Side-chain recognition between a minibinder and an Asp23/Gls24 family protein

An exposed β-strand poses a mixed chemical problem: its backbone offers hydrogen bonds in a fixed geometry, while the side chains around it may be nonpolar, polar or charged. The target here, an Asp23/Gls24 family envelope stress response protein from Actinomycetota, presented such a site, bordered by loops and a helix, to a 65-residue minibinder. All structures and binding outcomes described are computational predictions, and none came from an assay.

Target sequence: MADVVQGTVTIANDVLCDIAGFVALECYGVVGMASPSLRDGVAQLLSRDKLRKGVAVTNVDERKIQVGLYIVIEHGTNLAEVSRNLTDRVKYALTHDADVQVASVDVHVQGIKVRK

Starting binder sequence: SRVLAKKRVDLPNGRSVTFYLWRHDGELYLSAEPDQPPTAAQKNAAMAEYSDRMIAELKEIAENQ

Predicted complex (target, then binder):
């Protein structure tokens, strides 16, 4: 059954990025968000007020999105487990808090924080 | 942010990745920069496979200057 959209409220992608960024920081093993590109090999760590810059949202259609997350993880955590948990948590939050369909979540590990 | 050491690793598939050990705000971090545009999966795999070894080797390089 096709949905007919007749003047619904659209959540701006910046808000979706903020939701995803804050959820990501709550996930075990995630210590920060970073920009999508490195500068001279160094990840650009994002402050709390700029977390959305570490999230890429692309619309597949009017209600379906693809999400890229650019993170820094703690050394000694299992990258695959961190990525799976992060994907599940972000997909859940966007689906339920923002009422959008999430086609995919691509996790990019931009850096690893080294234990002292 | 200050780069302390770097090392290039040649991968079995003919690609290479340069790992950087760097300091930011008193903390140490590892990053990986492939020589060709990678998929997220390719970069994450290199981080997962090589991070322990690269951290140890780059710390040694950084200490010996």
């Amino acid at each position: 059954m096709a949905d007919v959209v007749q003047g619904t409220v659209t959540i701006a992608n910046d808000v979706l990025c903020d939701i995803a960024g804050f959820v990501a920081l709550e996930c075990y093993g995630v210590v920060g968000m970073a920009s999508p590109s490195l500068r001279d090999g160094v990840a650009q760590l994002l402050s709390r007020d700029k977390l959305r810059k570490g999230v890429a949202v692309t619309n597949v259609d009017e209600r379906k999105i693809q999400v890229g997350l650019y993170i820094v993880i703690e050394h000694g955590t299992n990258l695959a487990e961190v990525s799976r948990n992060l994907t599940d948590r972000v997909k859940y939050a966007l689906t339920h808090d923002a009422d959008v369909q999430v086609a995919s979540v691509d996790v990019h590990v931009q850096g690893i924080k080294v234990r002292k | 942010s200050r780069v302390l050491a770097k090392k290039r690793v040649d991968l079995p598939n003919g690609r290479s990745v340069t790992f950087y050990l760097w300091r930011h705000d008193g903390e140490l971090y590892l990053s990986a920069e492939p020589d060709q545009p990678p998929t997220a999966a390719q970069k994450n795999a290199a981080m997962a496979e090589y991070s322990d070894r690269m951290i140890a080797e780059l710390k040694e390089i950084a200490e010996n200057q």

In the starting model, Leu28 and Leu30 of the binder's third strand made backbone hydrogen bonds with target Val114 and Ile112. The binder's second and third strands met the target loop running from Leu38 to Leu45, and its helix lay across target His75, Leu79 and the stretch from Val107 to Val114. Each step was a variant of the best design so far, the current lead, and was ranked against it.

Step 1. With Ala40→Gln, predicted binding weakened sharply. Ala40, in the binder's helix, had rested against target His108. Glutamine kept that contact, reached target Asp106 and hydrogen-bonded to both. These added contacts did not explain the loss, although confining and desolvating a flexible amide may have cost more than its bonds returned. Alanine was retained.

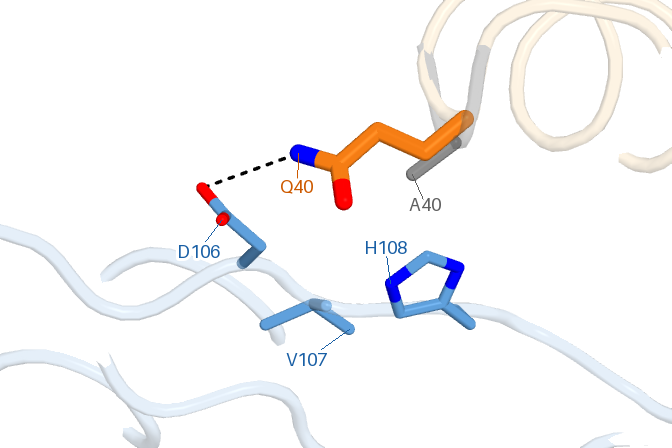
Ala40→Gln near target Asp106, Val107 and His108, with the old side chain gray, the new one orange and target residues blue. Each close-up shows one of several predicted models, with close polar atoms joined by dashes; the text counts only contacts that most of the models share.

Step 2. Tyr20→His/His24→Val/Ile55→Lys on the binder lowered predicted binding relative to the current lead. In the second strand, His20 still touched target Gly41, but Val24 lost the contact with target Leu45. Lys55 put a charged side chain where the helix's isoleucine had met target His75 and Val114. Binder Leu28 and Ala48 also lost their packing against target Val114 and Leu79, respectively. No single substitution could be blamed, and none was kept.

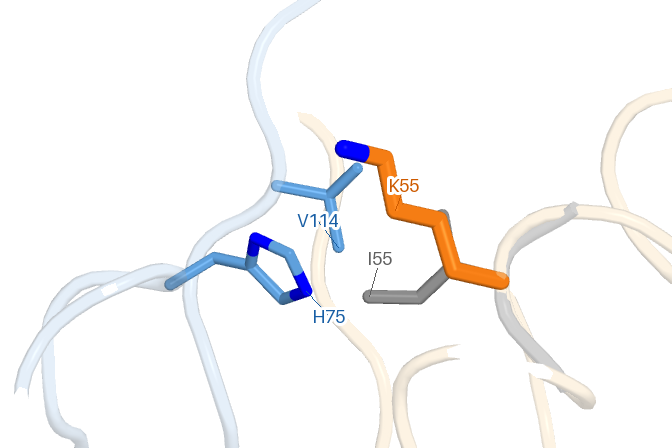
Ile55→Lys beside target His75 and Val114.

Step 3. The Asn44→Thr variant was predicted to outperform the current lead by a wide margin. From the helix, asparagine had touched target Leu79 and Val109 and hydrogen-bonded to the backbone of Val107 and Val109. Threonine kept only the bond to Val107, while binder Met47 gained contact with target Val109. A shorter side chain may have let the helix settle more comfortably against the target strand. This variant became the current lead.

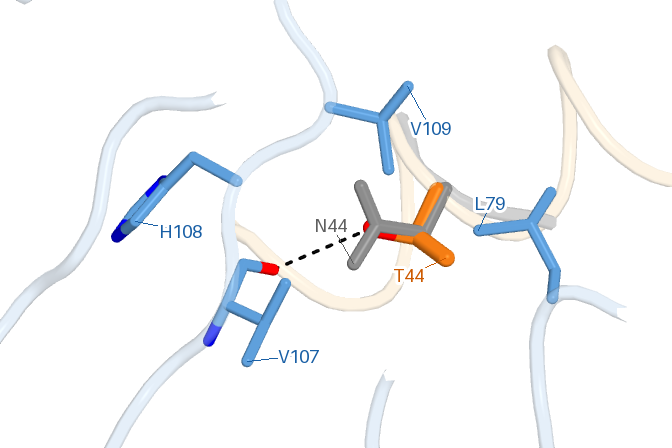
Asn44→Thr among target Leu79, Val107, His108 and Val109.

Step 4. With Leu28→Ala/Leu30→Tyr/Glu33→Asn in place, predicted binding fell steeply. All three positions lay in the third strand, where the leucines had paired with target Val114 and Ile112 and the glutamate had touched target Leu38. The variant could not be placed reliably on the target, so its contacts were unknown and the loss could not be apportioned. It was set aside.

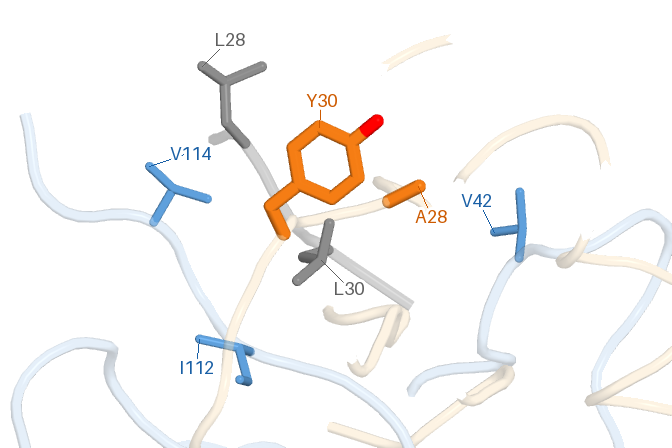
Leu30→Tyr and Leu28→Ala laid onto the earlier design's pose, with target Val42, Ile112 and Val114.

Step 5. With Leu30→Arg, computed binding weakened. The backbone bond to target Ile112 survived. In the binder's helix, Thr44 exchanged its bond to target Val107 for contact with Leu79, and Lys59 gained a bond to the backbone of target Arg115. A charged group was probably a poor neighbor for the target's nonpolar Ile112, and leucine stayed.

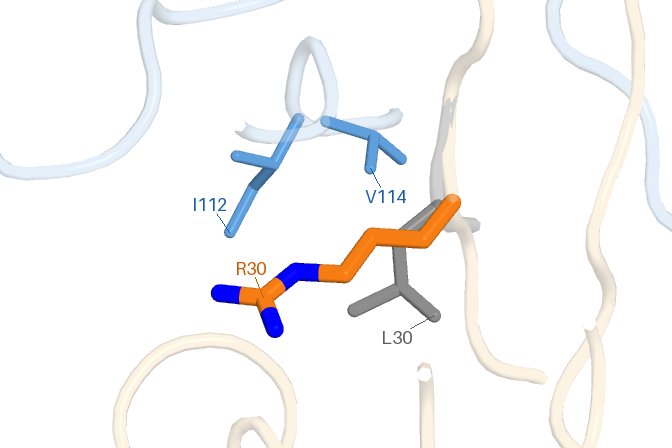
Leu30→Arg beside target Ile112 and Val114.

Step 6. Ser31→Tyr on the binder's third strand brought predicted binding down. Serine had hydrogen-bonded to the backbone of target Gly41. Tyrosine bonded instead to that of Ala43 and spread over target Leu38, Val42, Ala43, Gln110 and Gly111. Meanwhile, binder Trp22 and His24 lost target Leu45, and binder Glu33 lost Leu38. The ring seemed to win its contacts at its neighbors' expense, and it was not kept.

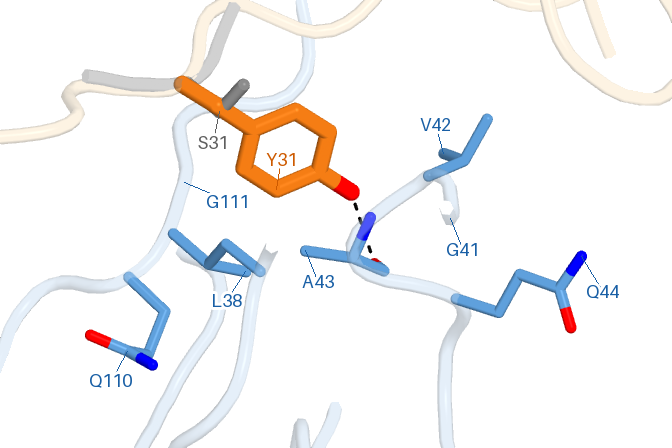
Ser31→Tyr with target Leu38, Gly41 to Gln44, Gln110 and Gly111.

Step 7. The Glu33→Arg variant greatly underperformed the current lead in modelled binding. Arginine preserved this third-strand position's contact with target Leu38 and also reached Asp40, but formed no salt bridge with it. The contacts gave no clear reason for so large a loss, and glutamate remained.

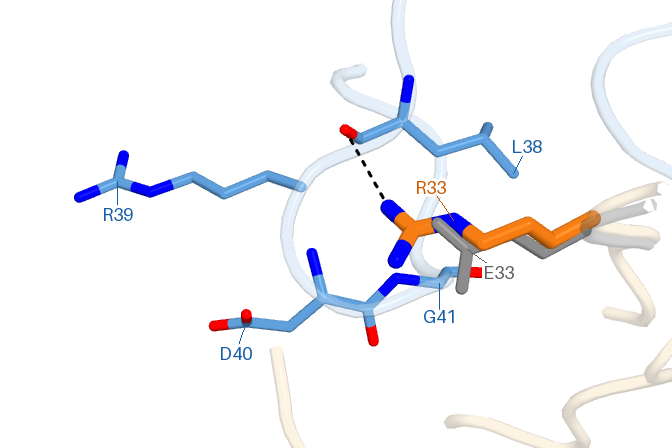
Glu33→Arg near target Leu38, Arg39, Asp40 and Gly41.

Step 8. With Met47→Asn in place, predicted binding fell far below that of the current lead. Methionine had stretched from the helix across target Val109, Gly111 and Ile112, whereas the short, polar asparagine made no lasting contact. Binder Ala40, Lys43 and Thr44 also lost their links to target His108, Gln110 and Val107, respectively. This suggested that methionine, which was retained, helped seat that whole stretch of helix.

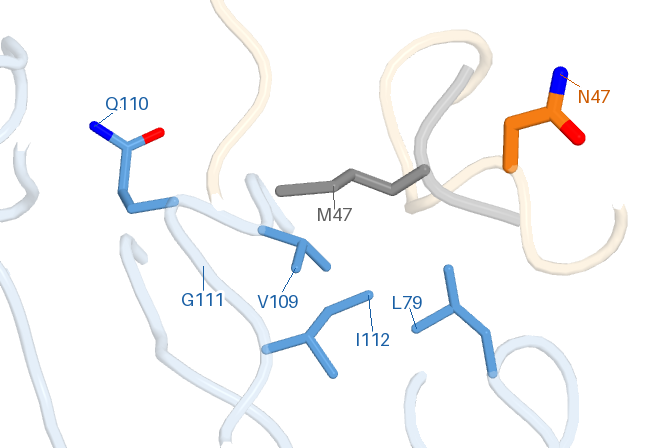
Met47→Asn with target Leu79 and Val109 to Ile112.

Step 9. With Leu30→Lys, predicted binding weakened severely. The backbone bond to target Ile112 persisted, but the binder shifted, and its Thr44, Met47 and Ile55 lost contact with target Val107, Val109 and His75, respectively. As with arginine, a positive charge here appeared to disturb the helix even while the strands stayed paired. The current lead was unchanged.

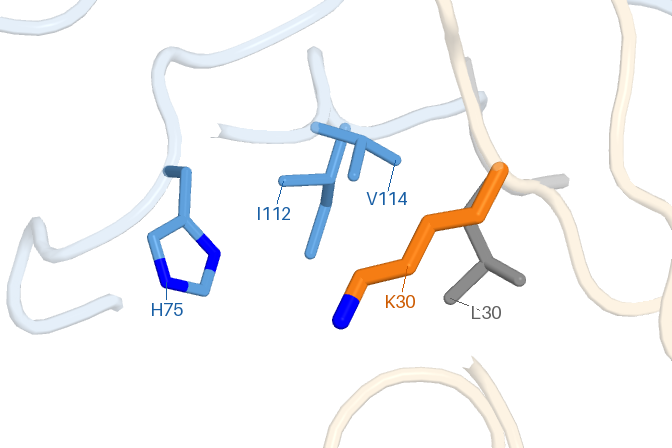
Leu30→Lys near target His75, Ile112 and Val114.

Step 10. Arg23→Glu on the binder raised predicted binding above that of the current lead. Neither residue at this second-strand position made a persistent contact with the target, so the interface offered no direct explanation. The charge reversal may have acted through the binder's own fold or through longer-range electrostatics. Glu23 was carried forward with Thr44.

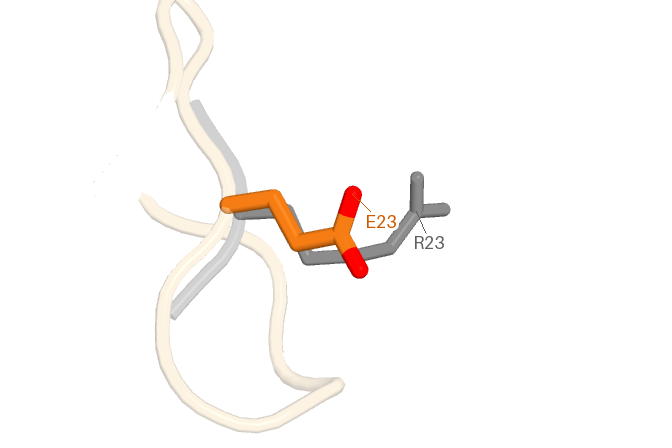
Arg23→Glu, with no target residue close enough to be drawn.

Step 11. The Ala40→Lys variant was predicted to bind far less well than the current lead. Lysine still touched target His108, but binder Met47 lost target Val109. Since glutamine had also fared badly, the likeliest reading was that this helix position suited a small side chain better than a long one, charged or neutral. Alanine again stayed.

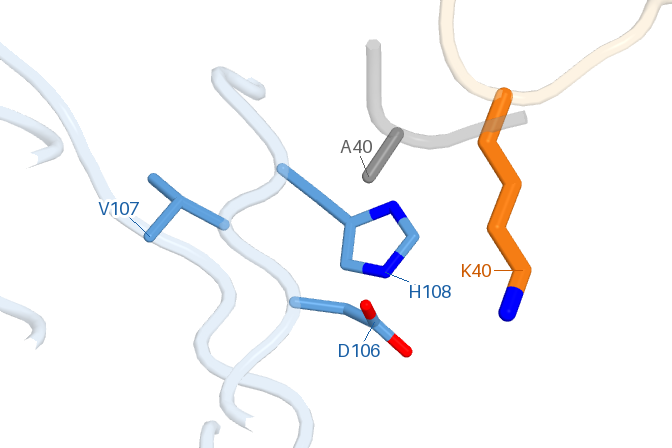
Ala40→Lys beside target Asp106, Val107 and His108.

Step 12. With Pro38→Ala/Thr44→Ala/Glu63→Ala in place, predicted binding rose. Binder positions 38, in a loop, and 63, in the helix, had no steady target partner before or after. In the current lead, Thr44 had touched target Leu79 as well as bonding to Val107. Alanine kept only the Leu79 contact, and binder Met47 lost target Val109. The hydrogen bond was evidently dispensable in this combination, although the gain could not be assigned to any one substitution. All three were carried forward.

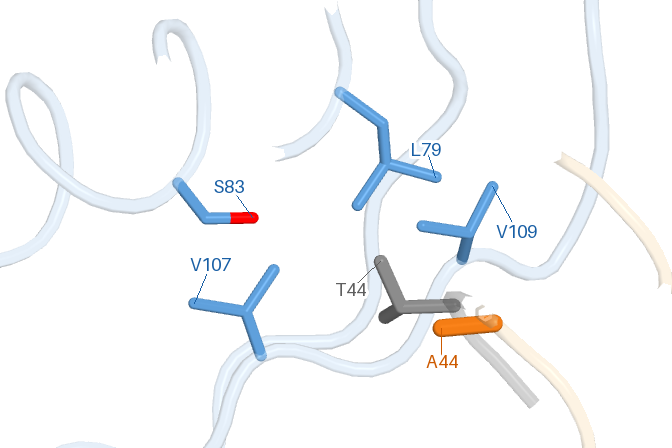
Thr44→Ala among target Leu79, Ser83, Val107 and Val109.

Step 13. With Asn13→Glu, predicted binding held about steady. This binder loop position did not engage the target in either form, which was consistent with an added charge making little difference. The substitution was not adopted.

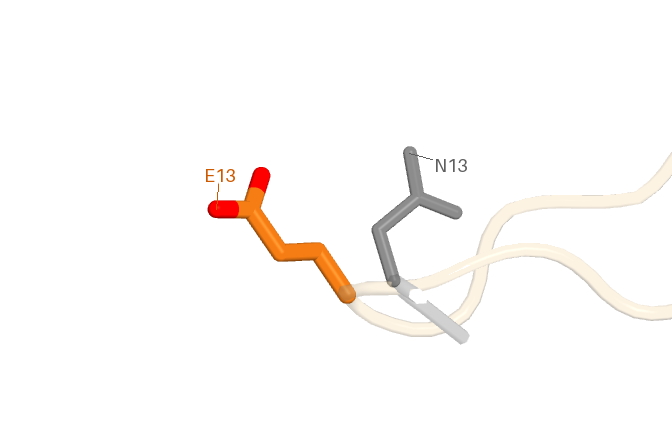
Asn13→Glu, with no target residue near enough to appear.

Step 14. Gly26→Arg on the binder left computed binding essentially flat. The loop glycine had only grazed target Lys116, and arginine found no lasting partner, so little was lost or gained at the interface. Glycine remained in the current lead.

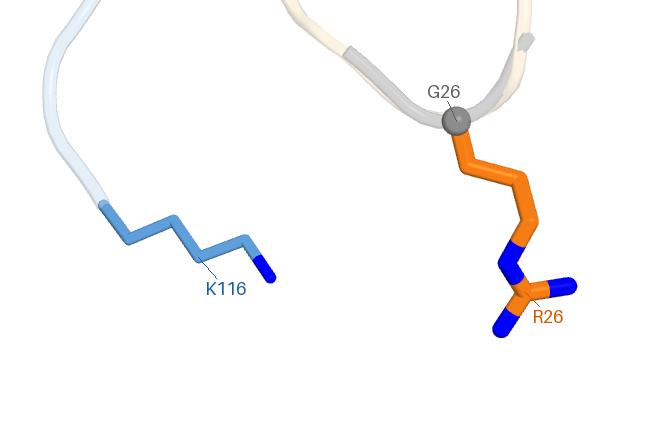
Gly26→Arg near target Lys116.

Step 15. The Met47→Asp variant underperformed the current lead in predicted binding. Aspartate still touched target Ile112 but gave up Gly111, and binder Ala40 and Lys43 again parted from target His108 and Gln110. As with asparagine, binder Tyr20 gained contact with target Asp40 without rescuing the result. Both variants pointed to a need for a long, nonpolar side chain, and methionine was kept.

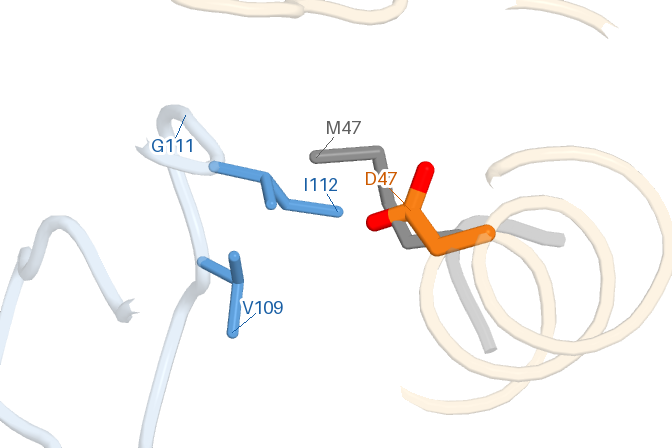
Met47→Asp beside target Val109, Gly111 and Ile112.

Step 16. With Trp22→Val/Leu28→Ala/Tyr29→Asp in place, modelled binding dropped sharply. On the binder's sheet, tryptophan had covered target Val42, Ala43 and Leu45, whereas valine reached only Val42. Tyrosine had met target Leu45, Val72 and Lys113, whereas aspartate kept only Lys113. Ala28 preserved the backbone bond to target Val114 without the packing, and binder His24 lost target Leu45. New contacts, including a salt bridge from binder Glu27 to target Lys113, did not compensate. The combined loss of nonpolar surface was the probable cause, and the variant was dropped.

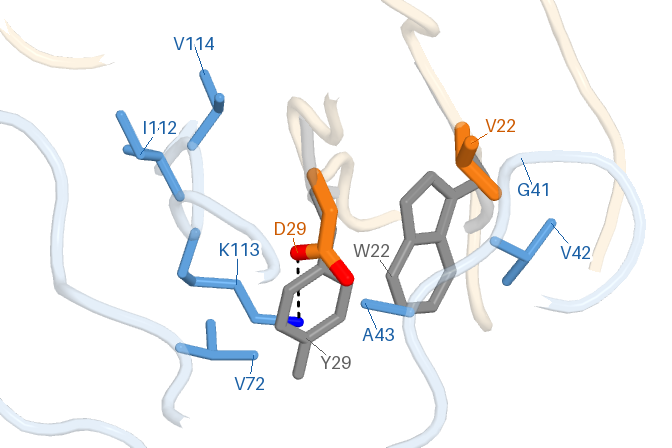
Tyr29→Asp and Trp22→Val with target Gly41 to Ala43, Val72 and Ile112 to Val114.

Step 17. The Leu21→Val variant roughly paralleled the current lead in predicted binding. Leucine, in the second strand, had made only glancing contact with target Val114, and its loss with the shorter valine seemed to matter little. Leucine stayed.

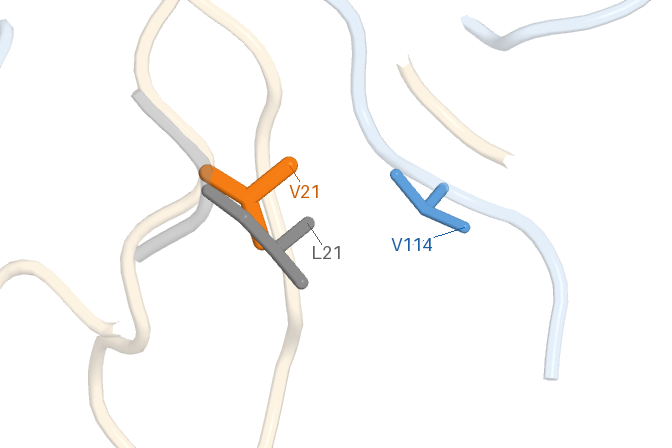
Leu21→Val near target Val114.

Step 18. With Lys43→Thr in place, predicted binding stayed about level. Lysine had hydrogen-bonded from the helix to target Gln110, and threonine made no regular contact. The bond apparently contributed little, perhaps because water could replace it, so its loss was unlikely to explain the results at position 47. The substitution was not carried forward.

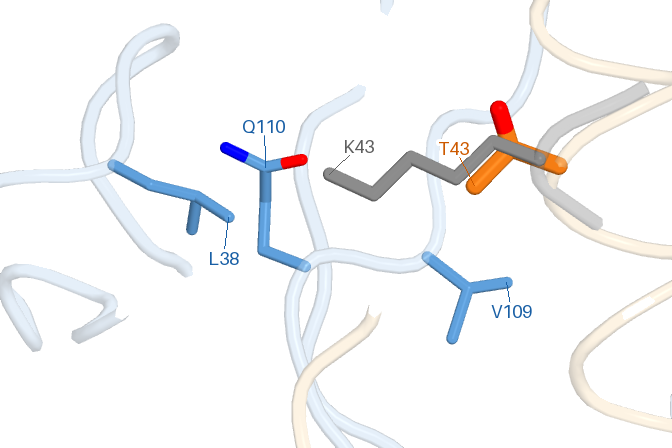
Lys43→Thr with target Leu38, Val109 and Gln110.

The best design overall was the variant from step 12. It carried Arg23→Glu/Pro38→Ala/Asn44→Ala/Glu63→Ala relative to the start, ranked far above it in predicted binding, and had a confidently modelled interface.

Final binder sequence: SRVLAKKRVDLPNGRSVTFYLWEHDGELYLSAEPDQPATAAQKAAAMAEYSDRMIAELKEIAANQ

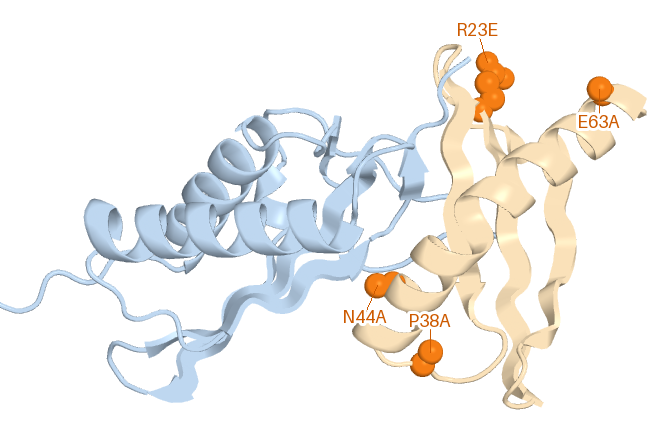
The final complex, with the target pale blue, the binder pale orange and side chains that differ from the start shown as orange spheres.

Against this target, the predictions favored backbone pairing surrounded by nonpolar packing. Binder Leu28 and Leu30 both bonded to and lay against target Val114 and Ile112, respectively, while the aromatic Trp22 and Tyr29 covered the patch around target Leu45. Of these four, only position 30 was varied alone, and it did better with leucine than with arginine or lysine. Further along the binder's strand, a small serine was preferred to tyrosine at 31, and glutamate to arginine at 33.

On the binder's helix, the predictions favored a long, nonpolar methionine at 47 over target Gly111 and Ile112, a small alanine at 40 against target His108, and a compact threonine or alanine at 44 near target Leu79. Binder Ile55 completed the contact with target His75 and Val114, although its contribution was never isolated. Away from the interface, glutamate was preferred at binder position 23, and the substitutions tried at 13, 21, 26 and 43 mattered little. The changes to avoid, as modelled, were positive charge at 30 or 33, bulk at 31 or 40, short polar residues at 47, and removing several large nonpolar side chains from the sheet at once, even when such changes brought new hydrogen bonds or a salt bridge.